Client: My target is a Rap1a immunity protein domain-containing protein from Mesorhizobium: MKYIIAVAVVLVSSQASKAAEGTQLLGACRELVGGLHSNNQTKDGINVPNTFTSGLCMGSMEMLQALSQLRFQGESRPALALCVPTEVRTTQYARIVVKYLDAHPEELHQDGSYLAYMALNSAFPCKEAQSAK

The starting binder is an antibody Fv: VH: QVQLQQSGAELMNPGASVKISCKSTGYSSIFYEWEWVKQRPGHGLEWMGEIDTFFDEINHNEKFKGKAIFTADASSNTAYMELSSLTSEDSAVYYCARTHGLVRGEDNYWGQGTLVTVSA VL: DVLMTQTPLSLPVSLGDQASISCRSSQTDPSNRLNNYLEWYLQKPGQSPKLLIYKASNRYSGVPDRVSGSGSGTDFTLKISRVEAEDLGVYYCFQDYFYPPTFGGGTKLEIK

Backbone model:
């Protein structure tokens, strides 16, 4: 979690890529979510926009979904404490992330991957983390 | 233990409107949808529509567009359905239900039903 | 709207019998995803519906293992291996895949 940048990072404001990663992710995922179009025929009939920026969001969500399924050998609990149920679609991942980022504009200077993880972990707390709260 | 409590039975005149409430207690998830189901005597169950409270989306069965308006108040955990221009066809028991919305079989809770009777 | 046809409409049984209820979709699903959105409900007299089976074959919490569901494509079946008094009522299948979601017409399970 590397947005907590020492004064030195603040001094090198050229770290715009770090400060903009949350805003980059939000922009990409807003484009994906805003371009979703239901065919109004079936539960799964959702068209995804065919743009490079939407693809960046979709790729990030697919990576998070894959990471959520990692297990240490012989263990059933998620290795990375990401407890998103398997039937949640990656377009829904994107919708959850957009809603989280829209509600937390003060955090957008942070790393986009970290914020996406936090958004999904907030939405689907693991039972152990849930009891700790 | 999630519980849903609906408002009491209503006896209404034709052409009037009625607003039914459904209050949830015992929260389990930030994801939930309010479902509304109609049951006329001899007609089984009909799905009327839903509110997804996380994404703020409302879906109607086309049959009930213009008849039913769905709203929800997150601060009070209460959903509402308003039926307008009542006719005898609207005489039924109306159920609310609360579902997860994203995960099947996770949450499925029903209210006790609200009888609406429209006088002839 | 997709019609979910249940048979039989009335199923008289003796306690301890096996019961079997059929539900068929009027619309084909080449993607074979309808079963992921197929549910069974029981409505006992004077009560709200209660979920029994979701995703065609999974038992909801608290549902005894004598109640089972199966099926895919357009044809689905609910079975009760040994009918008990608490199983009596009206059974509805429900699909939430084709828009709009629809219930079957119901099957009344009753004592002979």
């Amino acid at each position: 979690m590397k947005y907590i940048i020492a004064v030195a990072v603040v001094l090198v404001s050229s770290q715009a890529s770090k400060a903009a990663e949350g805003t980059q992710l939000l922009g990409a995922c807003r484009e994906l979510v805003g371009g979703l179009h239901s065919n109004n025929q079936t539960k799964d009939g959702i068209n995804v926009p065919n743009t490079f920026t939407s693809g960046l969001c979709m790729g990030s969500m697919e990576m998070l979904q894959a990471l959520s399924q990692l297990r240490f050998q012989g263990e059933s609990r998620p290795a990375l404490a990401l407890c998103v149920p398997t039937e949640v679609r990656t377009t829904q991942y994107a919708r959850i992330v957009v809603k989280y980022l829209d509600a937390h504009p003060e955090e957008l200077h942070q790393d986009g991957s970290y914020l996406a993880y936090m958004a999904l972990n907030s939405a689907f707390p693991c039972k152990e983390a849930q009891s700790a709260k | 233990q999630v519980q849903l409590q609906q408002s009491g039975a209503e006896l209404m005149n034709p052409g009037a409107s009625v607003k039914i409430s459904c209050k949830s207690t015992g929260y389990s998830s930030i994801f939930y949808e309010w479902e509304w189901v109609k049951q006329r005597p001899g007609h089984g169950l009909e799905w009327m529509g839903e509110i997804d409270t996380f994404f703020d989306e409302i879906n109607h069965n086309e049959k009930f567009k213009g008849k039913a308006i769905f709203t929800a108040d997150a601060s009070s955990n209460t959903a509402y359905m308003e039926l307008s221009s009542l006719t005898s066809e609207d005489s039924a028991v109306y159920y609310c239900a609360r579902t997860h919305g994203l995960v099947r079989g996770e949450d499925n809770y029903w209210g006790q039903g609200t009888l609406v009777t429209v006088s002839a | 709207d997709v019609l979910m046809t249940q048979t039989p409409l009335s199923l008289p049984v003796s306690l301890g019998d096996q019961a079997s209820i059929s539900c068929r979709s009027s619309q084909t699903d080449p993607s074979n995803r309808l079963n992921n959105y197929l549910e069974w409900y029981l409505q006992k007299p004077g009560q709200s519906p209660k979920l029994l089976i979701y995703k065609a074959s999974n038992r909801y919490s608290g549902v005894p293992d004598r109640v089972s569901g199966s099926g895919s494509g357009t044809d689905f079946t609910l079975k009760i291996s040994r009918v008990e008094a608490e199983d009596l009522g009206v059974y509805y299948c429900f699909q939430d895949y084709f828009y709009p979601p629809t219930f079957g017409g119901g099957t009344k399970l009753e004592i002979k």

Where do they meet?

Consultant: Numbering each chain sequentially, the heavy chain meets the target's helical Gln92, Arg95, Ile96, Lys99 and Ala123, plus nearby loops. The light chain mainly meets the target loop around Gln41 to Asp44. All structures and binding outcomes here are computed, not measured.

Client: I'm thinking about heavy Phe55Asp with light Lys55Tyr/Tyr97Asn. Worth it?

Consultant: Probably not; predicted binding falls sharply. Heavy Phe55 lies against target Arg95 and Ile96, light Tyr97 covers target Thr42 to Asp44, and light Lys55 only grazes target Glu87. The mutant has no reliable pose, though losing two contacting rings is a plausible cause.

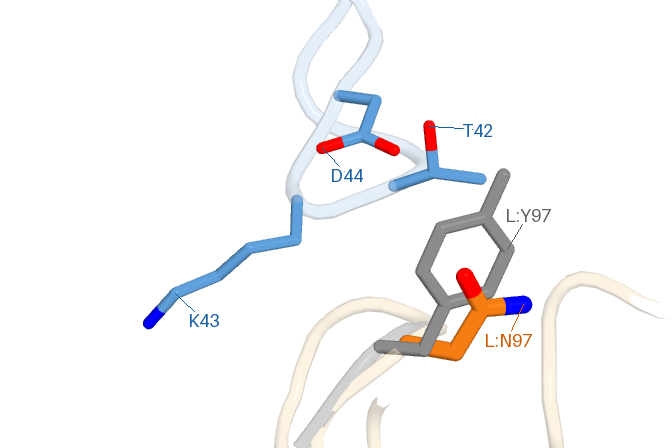
Light Tyr97Asn, overlaid on the earlier pose, with the old side chain gray, the new orange, and target Thr42, Lys43 and Asp44 blue. Only one of the repeated predictions is pictured each time, with dashes for its possible hydrogen bonds; the discussion ignores those that don't recur across predictions.

Client: Would heavy Ile30Phe/Leu102His with light Asp96Trp bind any differently?

Consultant: Yes, far more weakly in the prediction. Heavy Ile30 and Leu102 normally touch target Ala123 and Gln92. Tryptophan cannot keep light Asp96's salt bridge to target Lys43, but with no trustworthy pose, the blame stays open.

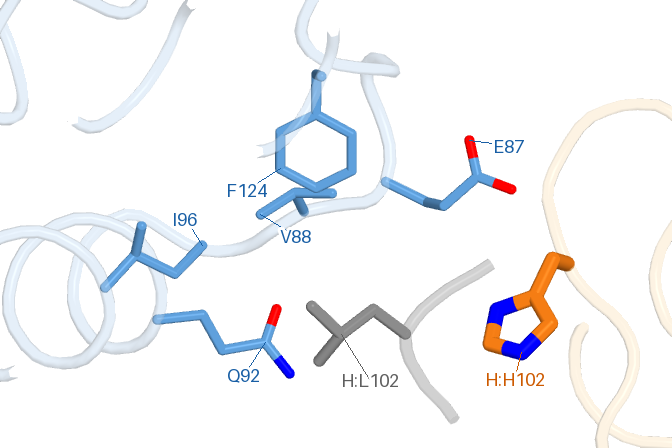
Heavy Leu102His, overlaid on the earlier pose, near target Gln92, Ile96 and Phe124.

Client: I only have budget for improvements. Does heavy Glu57Asp with light Phe98Tyr qualify?

Consultant: It qualifies; predicted binding goes up. The shorter acid at heavy 57 still pairs with target Arg95, and the ring at light 98 still rests on target Thr42. Heavy Asp56 loses its salt bridge to target Lys99, so the contacts don't explain the gain. This becomes the current lead.

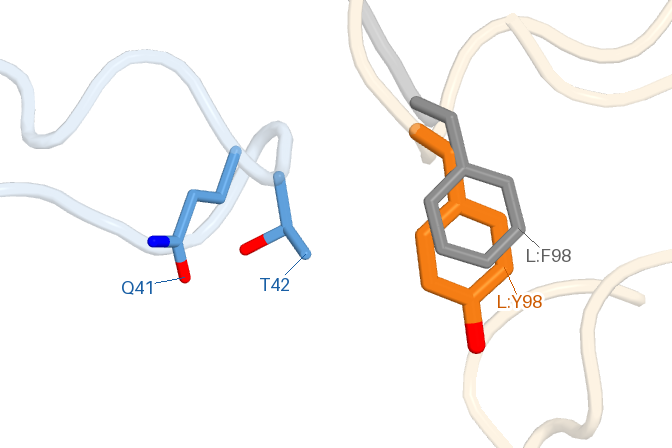
Light Phe98Tyr beside target Gln41 and Thr42.

Client: I'm curious whether heavy Asp57Arg with light Tyr97Trp holds the target more firmly.

Consultant: No, much less firmly as modelled, and no dependable pose emerges. Arginine would put a positive charge where heavy Asp57 pairs with target Arg95. Tryptophan also lacks the hydroxyl of light Tyr97, which in the current lead hydrogen-bonds to target Asp44.

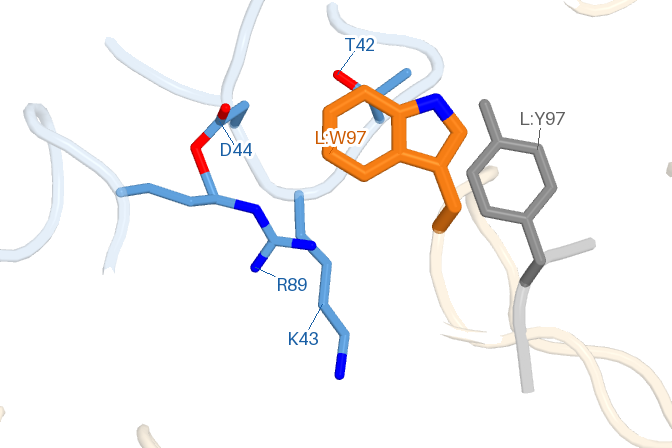
Light Tyr97Trp with target Thr42, Lys43, Asp44 and Arg89.

Client: Is heavy Thr53Val with light Asn35Glu/Tyr99Val worth making?

Consultant: Probably, yes; a gain is predicted. Heavy 53 and light 35 have no lasting target contact before or after. Light Val99 keeps the backbone hydrogen bond to target Gln41 and touches Thr42 as well as Asn40 and Gln41. A compact side chain may fit this loop better, though it isn't tested alone. All three replacements join the current lead.

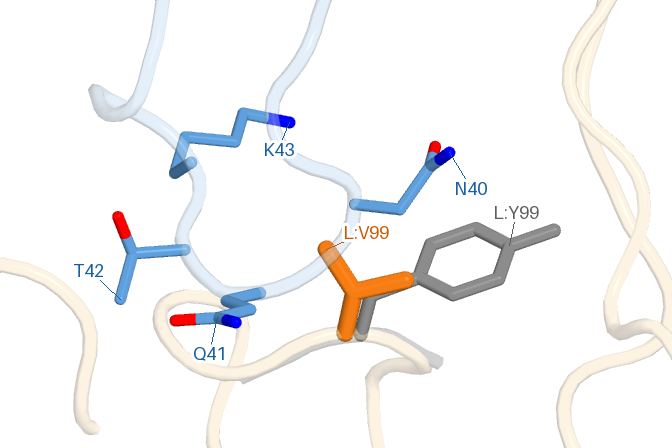
Light Tyr99Val against target Asn40 to Lys43.

Client: Would heavy Asp57Glu with light Val99Tyr change anything?

Consultant: Yes, the modelled binding is weaker. Both restore starting residues. Heavy Glu57 still pairs with target Arg95, but light Tyr99 gives up target Asn40 and Thr42, and heavy Phe55 loses a backbone hydrogen bond to Arg95. That supports the shorter pair without separating their effects.

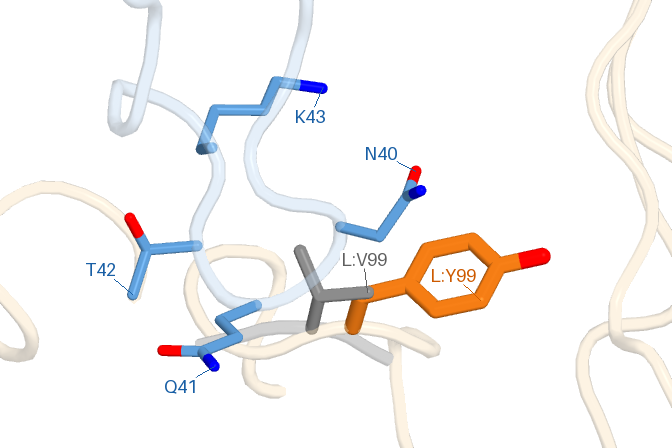
Light Val99Tyr against target Asn40 to Lys43.

Client: Does heavy Phe31Ile/Trp34Tyr/Asp56Gly with light Glu35Ser earn a place in my budget?

Consultant: It does; predicted binding rises. Heavy Ile31 keeps target Ile96 and Phe124 but releases Ala123. Heavy Asp56 only brushes target Lys99 beforehand, and heavy Gly56, heavy 34 and light 35 have no stable contact. Elsewhere, heavy His100 replaces Leu102 against target Phe124, and heavy Val103 regains target Glu87. Repacking may explain the gain, and all four carry into the current lead.

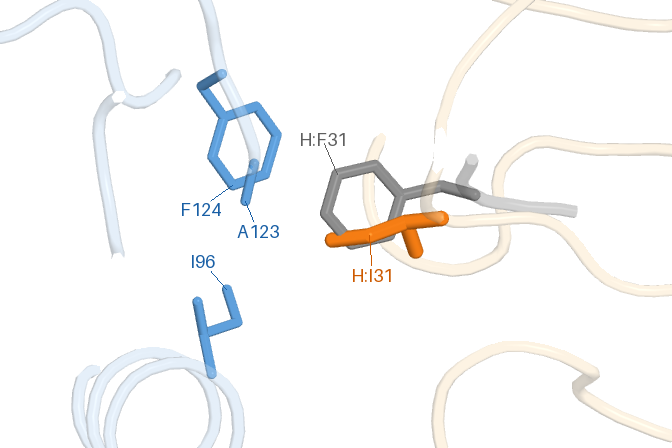
Heavy Phe31Ile beside target Ile96, Ala123 and Phe124.

Client: I'd appreciate your view: does heavy Phe54Leu with light Tyr97Trp grip more firmly?

Consultant: No, the predicted grip is far weaker. Heavy Leu54 keeps both the packing and the backbone hydrogen bond with target Lys99. Light Trp97 still covers target Thr42 to Asp44 but loses the hydrogen bond to Asp44. That suggests the tyrosine hydroxyl matters, although the ring lost from heavy 54 may too.

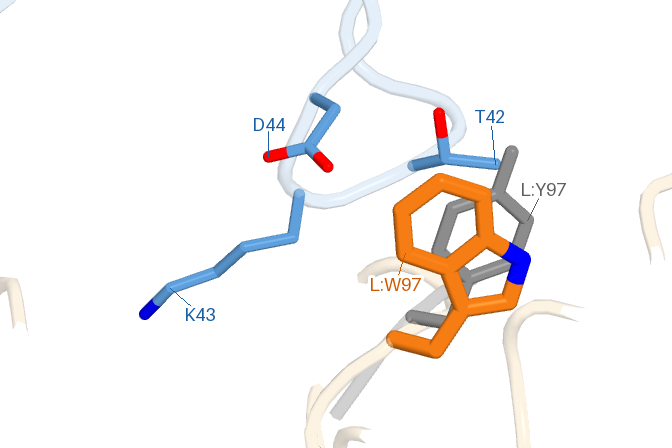
Light Tyr97Trp against target Thr42, Lys43 and Asp44.

Client: How about heavy Ile31Val/Val103Thr with light Tyr97Pro/Tyr98Gln? Worth it?

Consultant: Probably not; a large drop is predicted, with no credible pose. Heavy Ile31 shrinks beside target Ile96, and heavy Val103 turns polar against target Pro85 and Phe124. Both light-chain rings on target Thr42 go, and proline lacks a backbone NH, which could disrupt light 97's pairing with target Lys43.

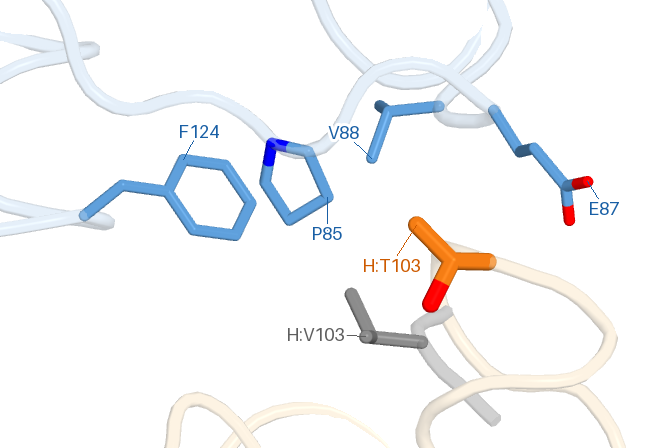
Heavy Val103Thr near target Pro85, Glu87, Val88 and Phe124.

Client: Would heavy Glu50Arg/Phe55Tyr/Arg104Tyr with light Tyr97Arg bind differently from the current lead?

Consultant: Yes, it is expected to bind much more weakly. Heavy Tyr104 removes a positive charge near target Lys43, but arginines at heavy 50 and light 97 add two, so repulsion is plausible. The pose is too uncertain to judge heavy Tyr55 against target Arg95 and Ile96.

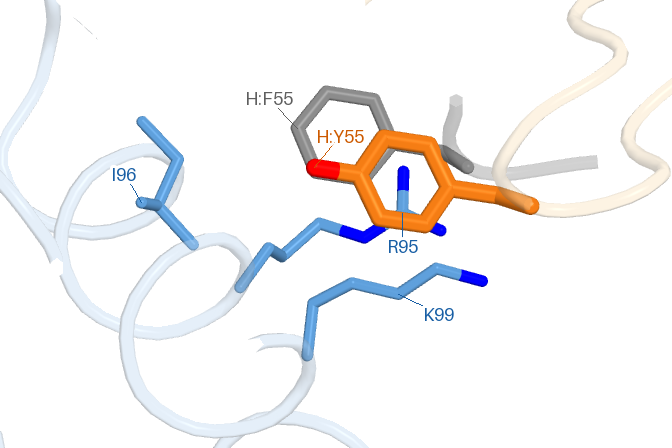
Heavy Phe55Tyr, overlaid on the earlier pose, near target Arg95, Ile96 and Lys99.

Client: Does light Asp96Gln/Tyr97Lys qualify as an improvement?

Consultant: It doesn't; predicted binding drops steeply. Neutral light Gln96 loses the salt bridge to target Lys43. Light Lys97 keeps its backbone bond to Lys43 but packs only against target Thr42, and light Arg33 loses its salt bridge to target Asp44. Heavy Glu50 now pairs with Lys43, apparently without compensating.

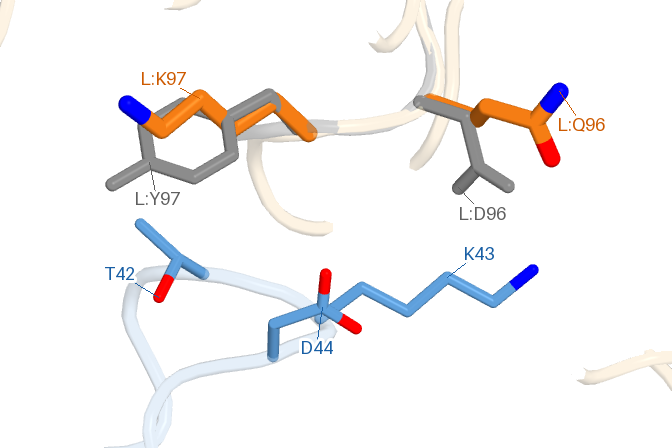
Light Asp96Gln/Tyr97Lys with target Thr42, Lys43 and Asp44.

Client: I wonder whether heavy Phe55Trp/Asp57Gln holds on more firmly.

Consultant: No, far less firmly in the model. Heavy Trp55 adds target Lys99 to its contacts with Arg95 and Ile96, while heavy Gln57 hardly reaches Arg95. The lost salt bridge is a likely cause, though the bulkier ring could contribute.

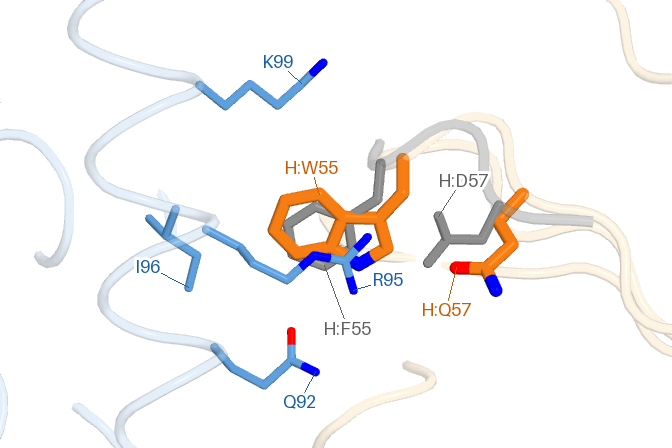
Heavy Phe55Trp/Asp57Gln with target Gln92, Arg95, Ile96 and Lys99.

Client: Is heavy Phe54Ser with light Asp96Asn/Val99Tyr worth a try?

Consultant: Probably not; binding is predicted to fall a long way. Heavy Ser54 keeps the backbone bond to target Lys99 but loses the packing. Light Asn96 trades the salt bridge with target Lys43 for a hydrogen bond. Light Tyr99 and heavy Glu50 both gain contact with Lys43, which seemingly cannot offset those losses.

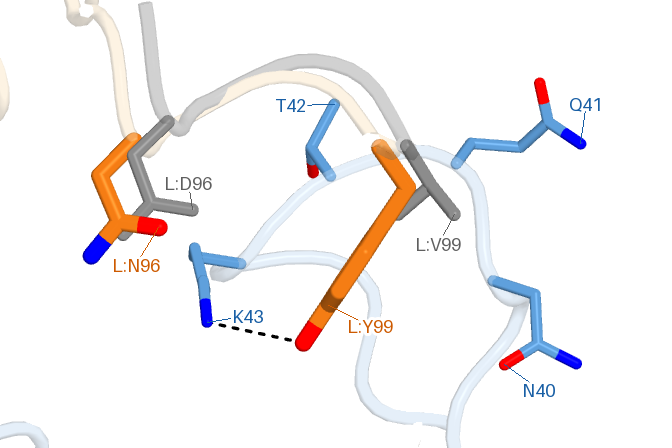
Light Asp96Asn/Val99Tyr with target Asn40 to Lys43.

Client: Would heavy Ile30Lys/Leu102Tyr make any difference?

Consultant: Yes, weaker binding is predicted. Heavy Lys30 swaps packing on target Ala123 for a hydrogen bond to Ser122. Heavy Tyr102 spreads from target Gln92 to Val88 and Phe124. Meanwhile heavy Ile31 loses target Ile96, and heavy Arg104 its backbone bond to target Glu87, so the larger residues may displace their neighbours.

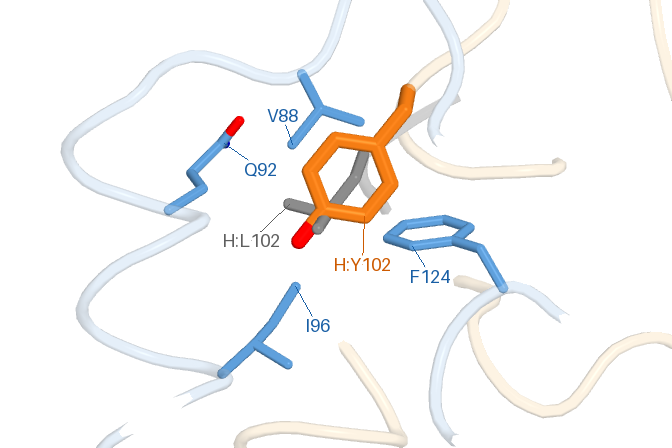
Heavy Leu102Tyr among target Val88, Gln92, Ile96 and Phe124.

Client: Can my budget justify heavy Ile30Pro/Ile31Phe with light Tyr98Phe/Val99Tyr?

Consultant: It can't; predicted binding goes down sharply. Heavy Pro30 leaves target Ala123, although heavy Phe31 picks it up. Light Phe98 stays on target Thr42, while light Tyr99 leaves it. Heavy His100 also loses target Phe124, and light Tyr97 its hydrogen bond to target Asp44. No single replacement can be blamed.

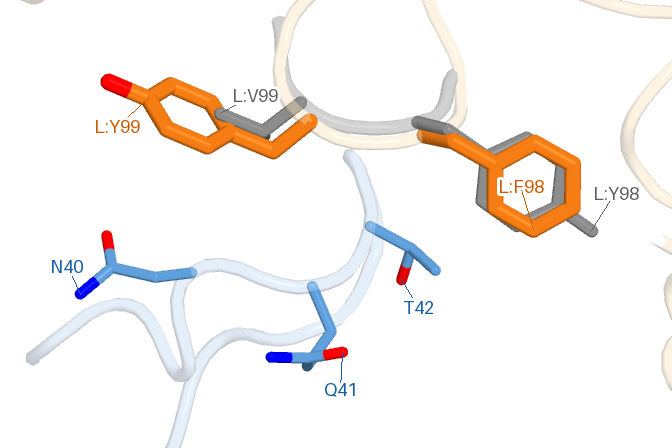
Light Tyr98Phe/Val99Tyr beside target Asn40, Gln41 and Thr42.

Client: Which design comes out best overall?

Consultant: The current lead, with heavy Phe31Ile/Trp34Tyr/Thr53Val/Asp56Gly/Glu57Asp and light Asn35Ser/Phe98Tyr/Tyr99Val. It has a confidently modelled interface and far better predicted binding than the start: VH: QVQLQQSGAELMNPGASVKISCKSTGYSSIIYEYEWVKQRPGHGLEWMGEIDVFFGDINHNEKFKGKAIFTADASSNTAYMELSSLTSEDSAVYYCARTHGLVRGEDNYWGQGTLVTVSA VL: DVLMTQTPLSLPVSLGDQASISCRSSQTDPSNRLSNYLEWYLQKPGQSPKLLIYKASNRYSGVPDRVSGSGSGTDFTLKISRVEAEDLGVYYCFQDYYVPPTFGGGTKLEIK

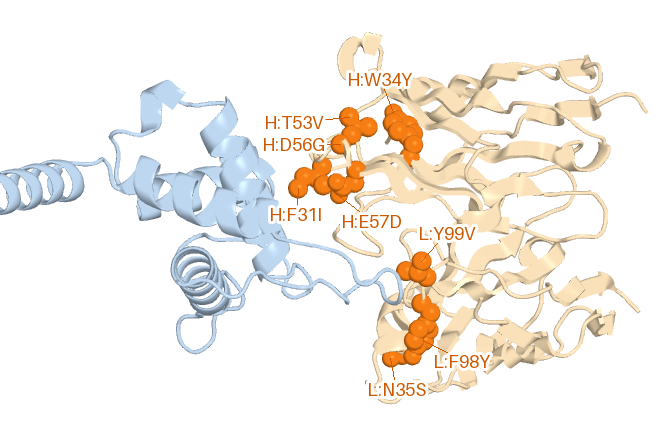
The final complex, target pale blue and binder pale orange, with side chains that differ from the start as orange spheres.

Client: So what does this target want from a binder?

Consultant: The predictions favor acids facing two of its positive charges: heavy Asp57 at target Arg95 and light Asp96 at target Lys43. Along the target's Asn40 to Asp44 loop, they favor light Tyr97 with its hydrogen bond to Asp44, Tyr98 on Thr42, and a compact Val99 pairing by backbone with Gln41.

On the heavy side, they favor Phe54 and Phe55 against target Arg95, Ile96 and Lys99, and aliphatic residues at 30, 31, 102 and 103 around target Pro85, Gln92, Ile96, Ala123 and Phe124.

They argue against removing either acid, replacing light Tyr97, or adding bulk just to gain contacts. Every mutant combines replacements, so these single-position preferences remain inferences.